# Reading a minibinder interface, mutation by mutation

Our target is UPF0102 protein ET33_20190, from Paenibacillaceae.

Target sequence: MEERCPMKETRLSRKELGALGEVAAADHLQEQGLKLRARNWRCRTGEIDLIAEDHEILVFIEVRTRSIGGTFGTPQESVNARKQRQVMETAQVYMHMQRLQDKQVRFDVISIQTDPTGAVQELEYIRNAF

Starting minibinder: MKKKTKKEKLKEIKRKLKDNKENFEAMLPFYSYQIIYLIEKGNEKALKRKIEQFLEKFEKYQKKYEKLLEELKKV

Backbone model:
């Protein structure tokens, strides 16, 4: 790997913003007292961005990252139906493989807005989002 | 803040109704299979909690329909 290349005031790609948002979301969950179980857990039905424990509750978290500059938008209170279906199907596979079917579950959303350089401007944690 | 036209409000309500329907349908097998599993295992404490959680979700989606239908009446 090359010498360090300090992050400049450059515009991040959508993929880079997404990864930064997932890191910020993971940090926020830990600040809220949740214990992380997995990041970017994937199976054939799809992917779950973060999986955590909130005491005895198994929590599946969808992370939504957007840069500032969009139009007046709808709050990120709900995940679209296709994504919700994918997350729930994938969570069921996770719970089966981990033998966690007796756990209470929760599906949360973390919505993050950044500037184009990736600086977090707003973070909203919506518990029990779906 | 931009004002929405009637056509834009109807399109938004239609989208939200479809999303709520599909989200509700995705939720049913998730909880139903876990409840059946817990019945078979005889874990009464976990079963009671899962039933309560399922009923809470059912009420959430029902309230969303009611809210959207009330909005539709006003358009």
């Amino acid at each position: 790997m090359e010498e360090r290349c300090p992050m400049k005031e450059t515009r991040l790609s959508r993929k880079e913003l997404g990864a930064l948002g997932e890191v910020a979301a993971a940090d926020h969950l830990q600040e809220q007292g949740l214990k992380l179980r997995a990041r970017n857990w994937r199976c054939r039905t799809g992917e779950i961005d973060l999986i955590a424990e909130d005491h005895e509750i198994l929590v599946f978290i969808e992370v939504r990252t957007r840069s500032i500059g969009g139009t007046f938008g709808t709050p990120q209170e709900s995940v679209n139906a296709r994504k919700q279906r994918q997350v729930m199907e994938t969570a069921q596979v996770y719970m089966h493989m981990q033998r966690l079917q007796d756990k209470q579950v929760r599906f949360d959303v973390i919505s993050i807005q950044t500037d184009p350089t990736g600086a977090v401007q707003e973070l909203e944690y919506i518990r029990n989002a779906f | 803040m931009k004002k929405k036209t009637k056509k834009e409000k109807l399109k938004e309500i239609k989208r939200k109704l479809k999303d709520n329907k599909e989200n509700f349908e995705a939720m049913l097998p998730f909880y139903s299979y876990q409840i059946i599993y817990l019945i078979e295992k005889g874990n009464e404490k976990a079963l009671k909690r899962k039933i309560e959680q399922f009923l809470e979700k059912f009420e959430k989606y029902q309230k969303k329909y009611e809210k959207l239908l009330e909005e539709l009446k006003k358009v």

All the structures and binding effects we discuss are computed, and it would take experiments to confirm them.

## 1. F30→H + K57→R

We begin with two binder mutations. F30, on helix 1, nestles among the target's M88, A91, Q92, M95, V105 and F107. K57, on helix 2, hydrogen-bonds to target N128 and the backbone of F130.

Predicted binding is much weaker, and the binder can no longer be placed reliably. Polar histidine probably suits that greasy pocket poorly, but we cannot separate the two mutations. We keep the starting design as the parent sequence.

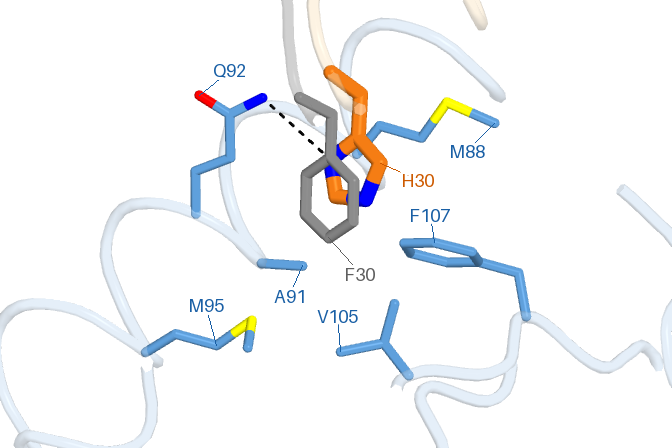
F30→H, with the old side chain gray, the new one orange, and target M88, A91, Q92, M95, V105 and F107 blue. Dashes in these pictures mark polar contacts in a single prediction; the text goes by what most predictions agree on, which may be fewer bonds.

## 2. N23→Y

On binder helix 1, N23 touches target A81 and Q84, hydrogen-bonding to the latter.

Predicted affinity rises sharply. Tyrosine lies against target M88 and F130, while binder E22 gains contact with target R82 and a salt bridge to R85. Covering hydrophobic surface with a ring seems worth more than the old hydrogen bond. This becomes the parent sequence.

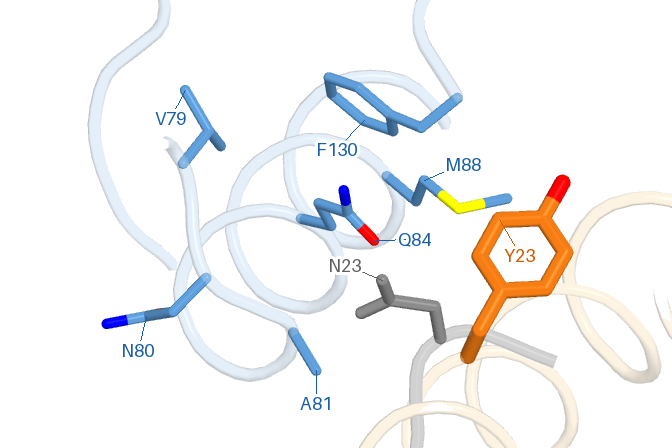
N23→Y beside target A81, Q84, M88 and F130.

## 3. R15→K

Binder R15, earlier in helix 1, has no lasting contact with the target.

Predicted affinity is essentially unchanged. Lysine keeps the charge and finds no partner either, which probably explains the result. R15 stays.

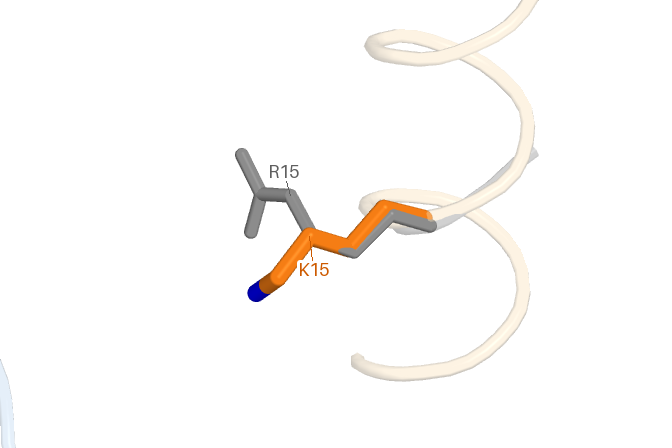
R15→K, with no target residue near enough to draw.

## 4. F30→L

Now consider binder F30 alone, with its ring in the target pocket around M88, M95 and F107.

The predicted loss is large, and no dependable bound arrangement emerges. Leucine is hydrophobic too, so the pocket appears to need the size or flat shape of phenylalanine. We keep F30.

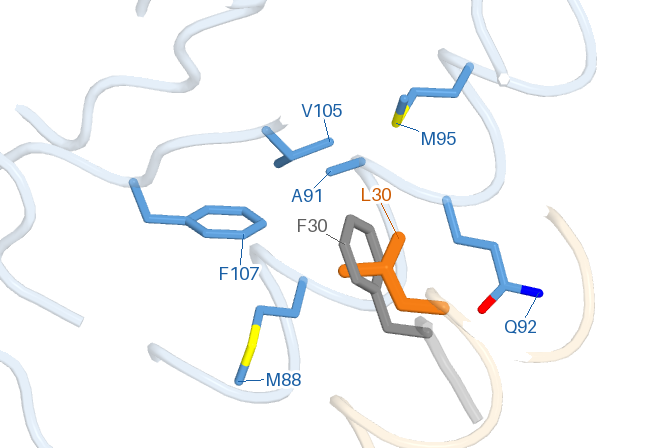
F30→L amid target M88, M95, V105 and F107.

## 5. D19→W + K57→T

Binder D19, on helix 1, rests against target A81, while binder K57 bonds to target N128 and F130.

The modelled interface deteriorates. Tryptophan still reaches only A81, threonine holds nothing steadily, and binder E22 loses target R82 and R85. The missing polar contacts are a plausible cause, though either mutation could be responsible. Neither is kept.

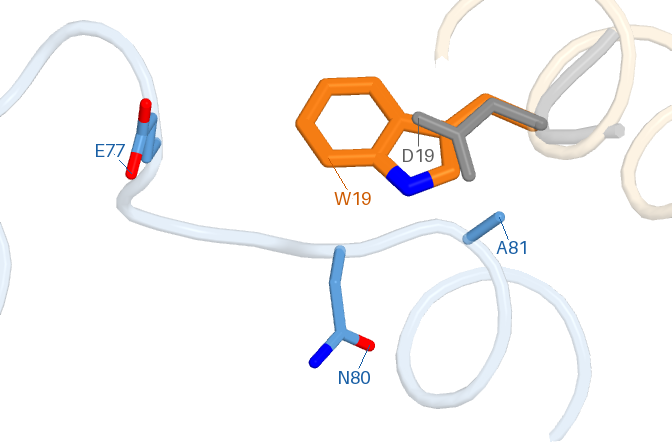
D19→W near target E77, N80 and A81.

## 6. M27→L

M27, on binder helix 1, leans on target M88.

Predicted binding holds about level. Leucine only grazes M88, and binder F30 loses that contact, while binder K50 gains a hydrogen bond to the target's Q101 backbone. These shifts may cancel. The parent sequence stands.

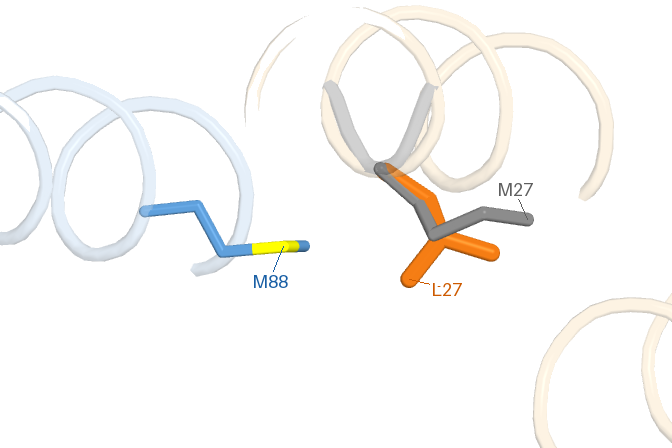
M27→L next to target M88.

## 7. Q34→L + L38→N

Farther along binder helix 1, Q34 meets target M95 and Q101, and L38 meets target D102.

Here we get a predicted gain. L34 keeps both neighbours, N38 hydrogen-bonds to the Q101 backbone, and binder Y33 also gains a hydrogen bond to Q101. Leucine plausibly suits the methionine, and asparagine the polar loop, but neither is tested alone. We carry both forward.

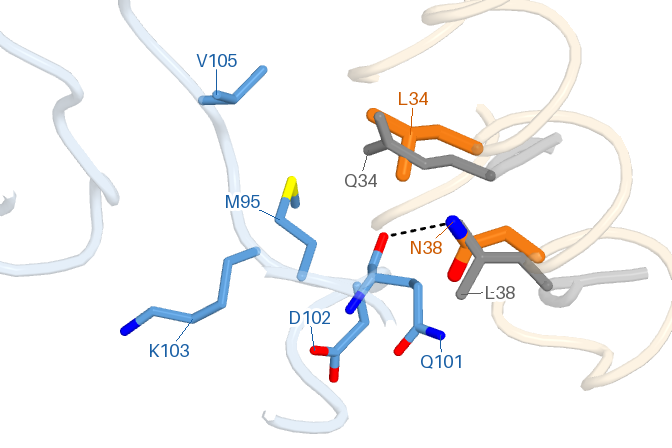
Q34→L + L38→N with target M95, Q101 and D102.

## 8. E12→V

Binder E12, on helix 1, has no regular partner on the target.

Predicted affinity hardly moves. Valine makes no lasting contact either, so its hydrophobic surface presumably has nothing to cover. We retain E12.

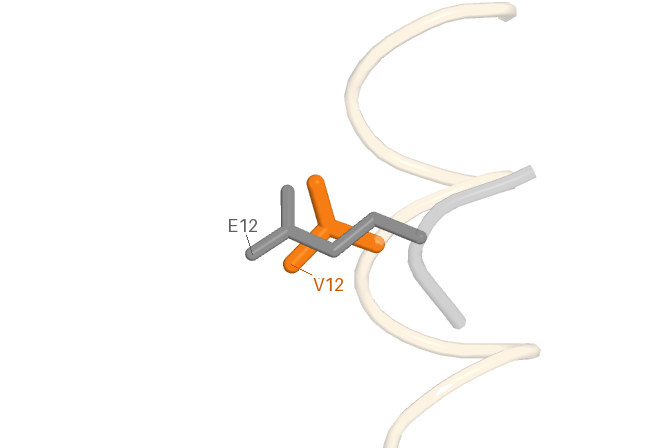
E12→V, with no target residue in drawing range.

## 9. K60→F

Over on binder helix 2, K60 does not consistently touch the target.

Predicted affinity falls. Phenylalanine establishes no steady interaction either, so the contacts leave this loss unexplained. The variant is dropped.

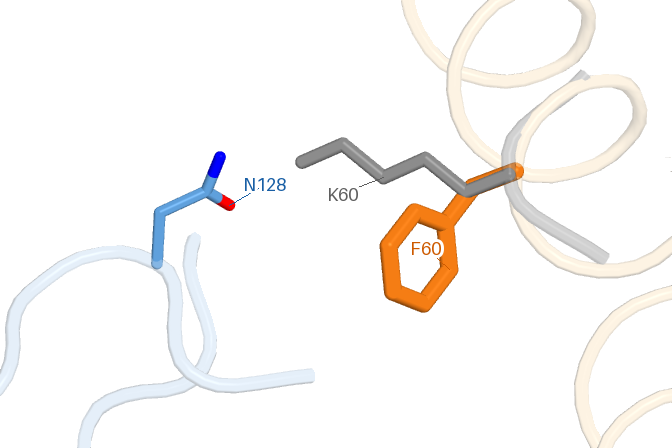
K60→F near target N128.

## 10. Y23→N

This mutation restores the binder's original asparagine where Y23 covers target M88 and F130.

Predicted binding is weaker. Asparagine touches only target A81, and binder E22 loses target R82. That supports our reading that the ring's hydrophobic contacts matter. Y23 remains.

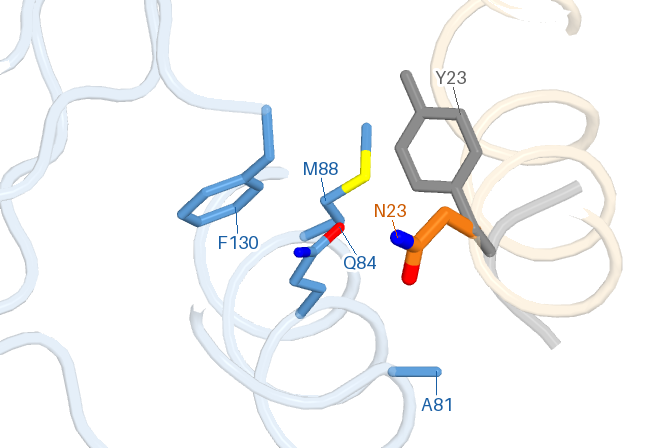
Y23→N with target A81, Q84, M88 and F130.

## 11. K60→I

We return to binder K60, still without a steady target partner.

The modelled interface is about as good as before. Isoleucine stays unengaged, although binder K50 gains a hydrogen bond to the target's D102 backbone. Simply losing lysine therefore seems unlikely to explain the phenylalanine result. We keep K60.

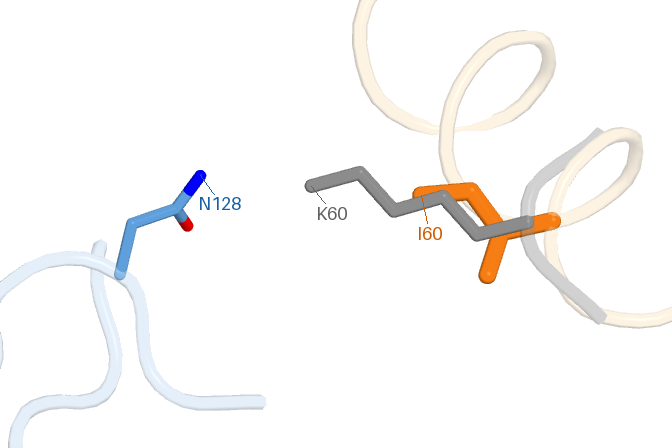
K60→I near target N128.

## 12. F30→L

Leucine again replaces binder F30, now in a parent sequence carrying L34 and N38. The ring being removed occupies the same target pocket.

Predicted affinity is lower. Of the pocket residues, leucine retains only Q92 and F107, which suggests that it underfills the space. Elsewhere, binder E22 loses target R82, binder K57 loses its bond to target N128, and binder K41 approaches the like-charged target R99. F30 stays.

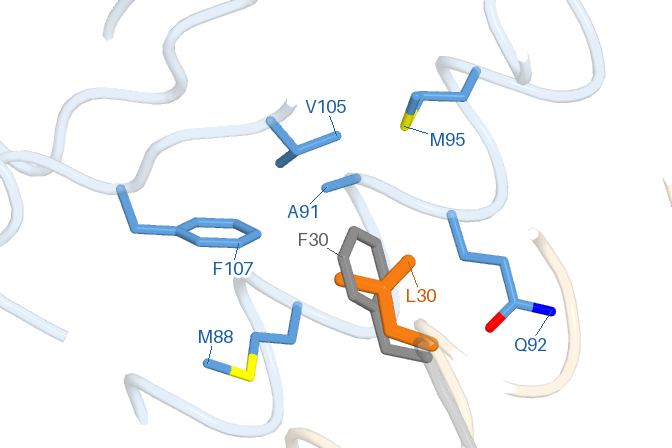
F30→L among target M88, A91, Q92, M95, V105 and F107.

## 13. Y37→S

Y37, on binder helix 1, lies against Q101 in a target loop.

We see no clear predicted gain or loss. Serine still touches Q101, and binder K41 gains a hydrogen bond to it. This ring appears dispensable, but the parent sequence is retained.

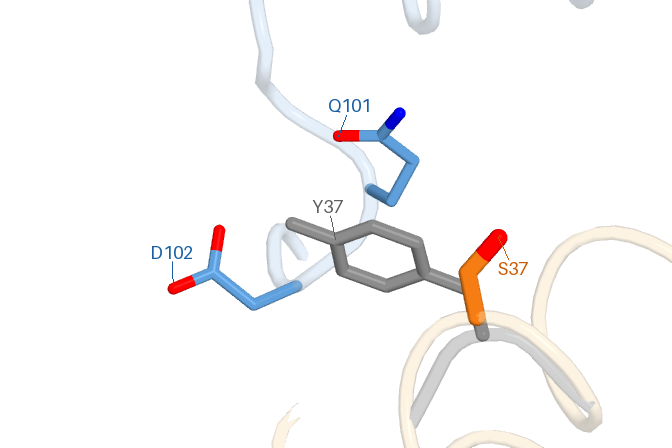
Y37→S beside target Q101 and D102.

## 14. P29→Y

Binder P29 sits within helix 1 and just brushes target Q92.

The modelled interface improves. Tyrosine makes fuller contact with Q92. Removing proline, which cannot donate a backbone hydrogen bond, may also steady the helix next to binder F30. Y29 joins the parent sequence.

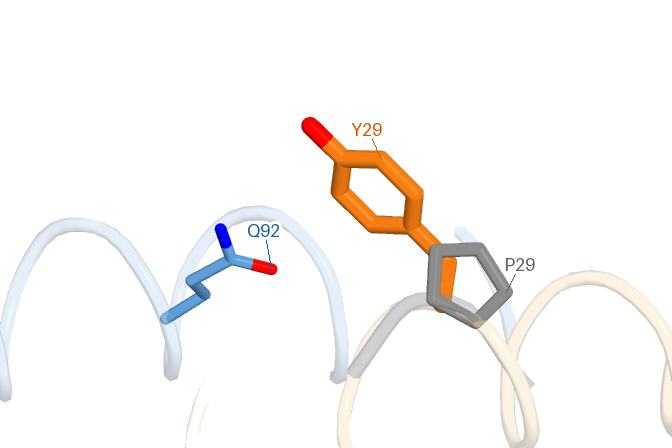
P29→Y next to target Q92.

## 15. Y23→N

With Y29 in place, we revisit binder Y23, which now contacts target Q84, M88 and F130.

The result is a predicted loss. Asparagine meets only target A81, and binder E22 loses A81 and R82. Binder M27, K60 and Y61 pick up target M88, A129 and Q84, respectively, but apparently cannot make up for the ring. We keep tyrosine.

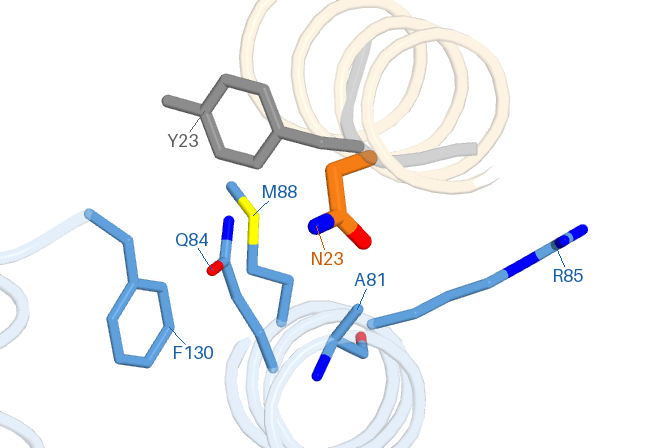
Y23→N with target A81, Q84, R85, M88 and F130.

## 16. Y37→T

Next, threonine replaces binder Y37, the neighbour of target Q101.

Predicted binding is much the same. Threonine preserves the contact, as serine did, suggesting that a small side chain suffices here. The mutation is not adopted.

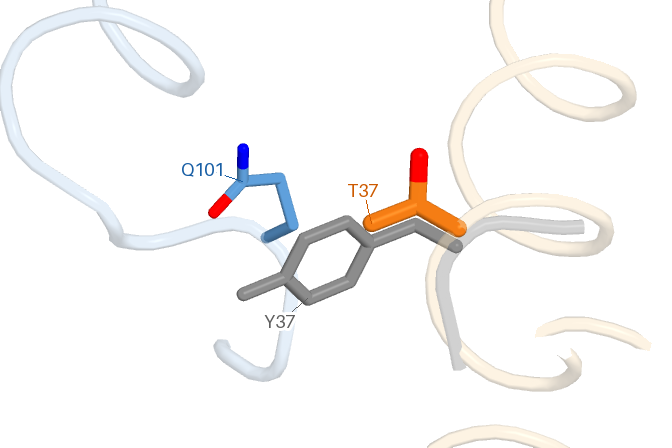
Y37→T beside target Q101.

## 17. Y31→F

Y31, on binder helix 1, contacts V105 in a target strand.

Predicted affinity stays level. Phenylalanine maintains that contact, so the hydroxyl probably contributes little. We continue with Y31.

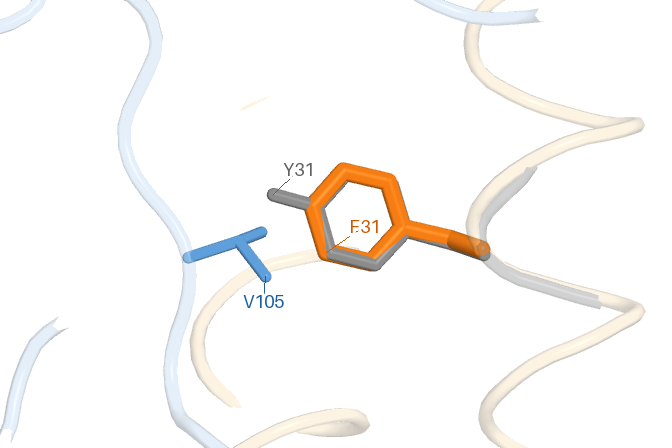
Y31→F beside target V105.

## 18. A46→K

A46, on binder helix 2, sits against the target's acidic D102.

There is no appreciable change in predicted binding. Lysine keeps the contact and adds a salt bridge to D102, but the cost of shedding water and ordering a flexible side chain may offset the attraction. Alanine stays.

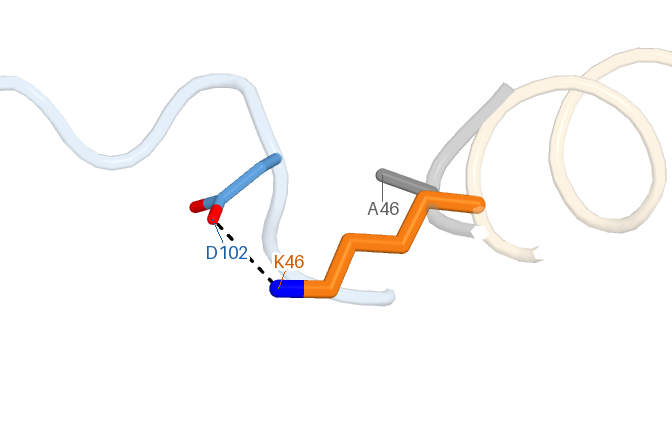
A46→K next to target D102.

## 19. Y23→N + K57→Q

Binder Y23 lies against target Q84, M88 and F130, while binder K57 hydrogen-bonds to target N128 and the F130 backbone.

Predicted affinity falls steeply. Asparagine touches target A81 and Q84, and glutamine merely skims F130. Binder E22 loses target A81, R82 and its salt bridge to R85. Since Y23→N alone costs less in this same parent sequence, losing the lysine's hydrogen bonds probably adds to the damage. Neither mutation is kept.

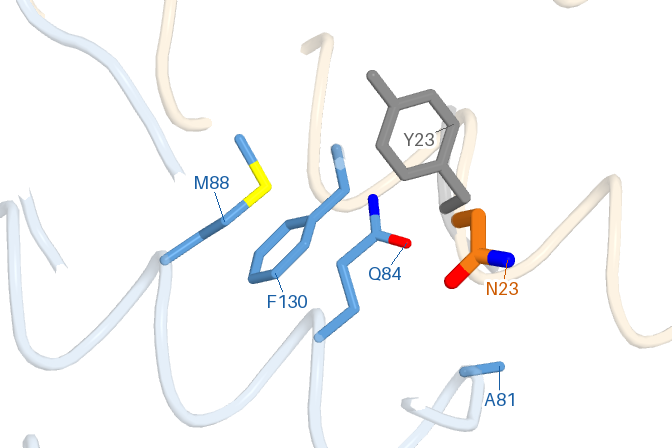
Y23→N near target A81, Q84, M88 and F130.

## What this target wants from a binder

The best design is variant 14, carrying N23→Y + P29→Y + Q34→L + L38→N. Its predicted binding is much stronger than at the start, and its interface is modelled with confidence.

Final sequence: MKKKTKKEKLKEIKRKLKDNKEYFEAMLYFYSYLIIYNIEKGNEKALKRKIEQFLEKFEKYQKKYEKLLEELKKV

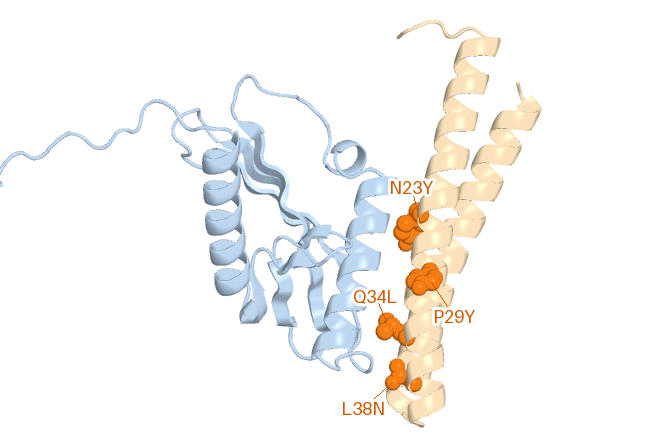
The final complex, with the target pale blue, the binder pale orange, and side chains that differ from the start as orange spheres.

So what do we take away? The predictions favor two aromatic anchors on the binder: phenylalanine at 30, filling the target pocket around M88, M95 and F107, and tyrosine at 23, covering target M88 and F130. They also favor tyrosine over proline at 29, and the pairing of hydrophobic L34 with polar N38 near target M95 and Q101. Binder K57 appears worth preserving for its hydrogen bonds, although it is never mutated alone.

The predictions argue against leucine at 30, asparagine at 23 and, for unclear reasons, phenylalanine at 60. They are indifferent to the substitutions tried at binder positions 12, 15, 27, 31, 37 and 46, even one that adds a salt bridge. Above all, they favor keeping both anchoring rings seated, with polar partners around them.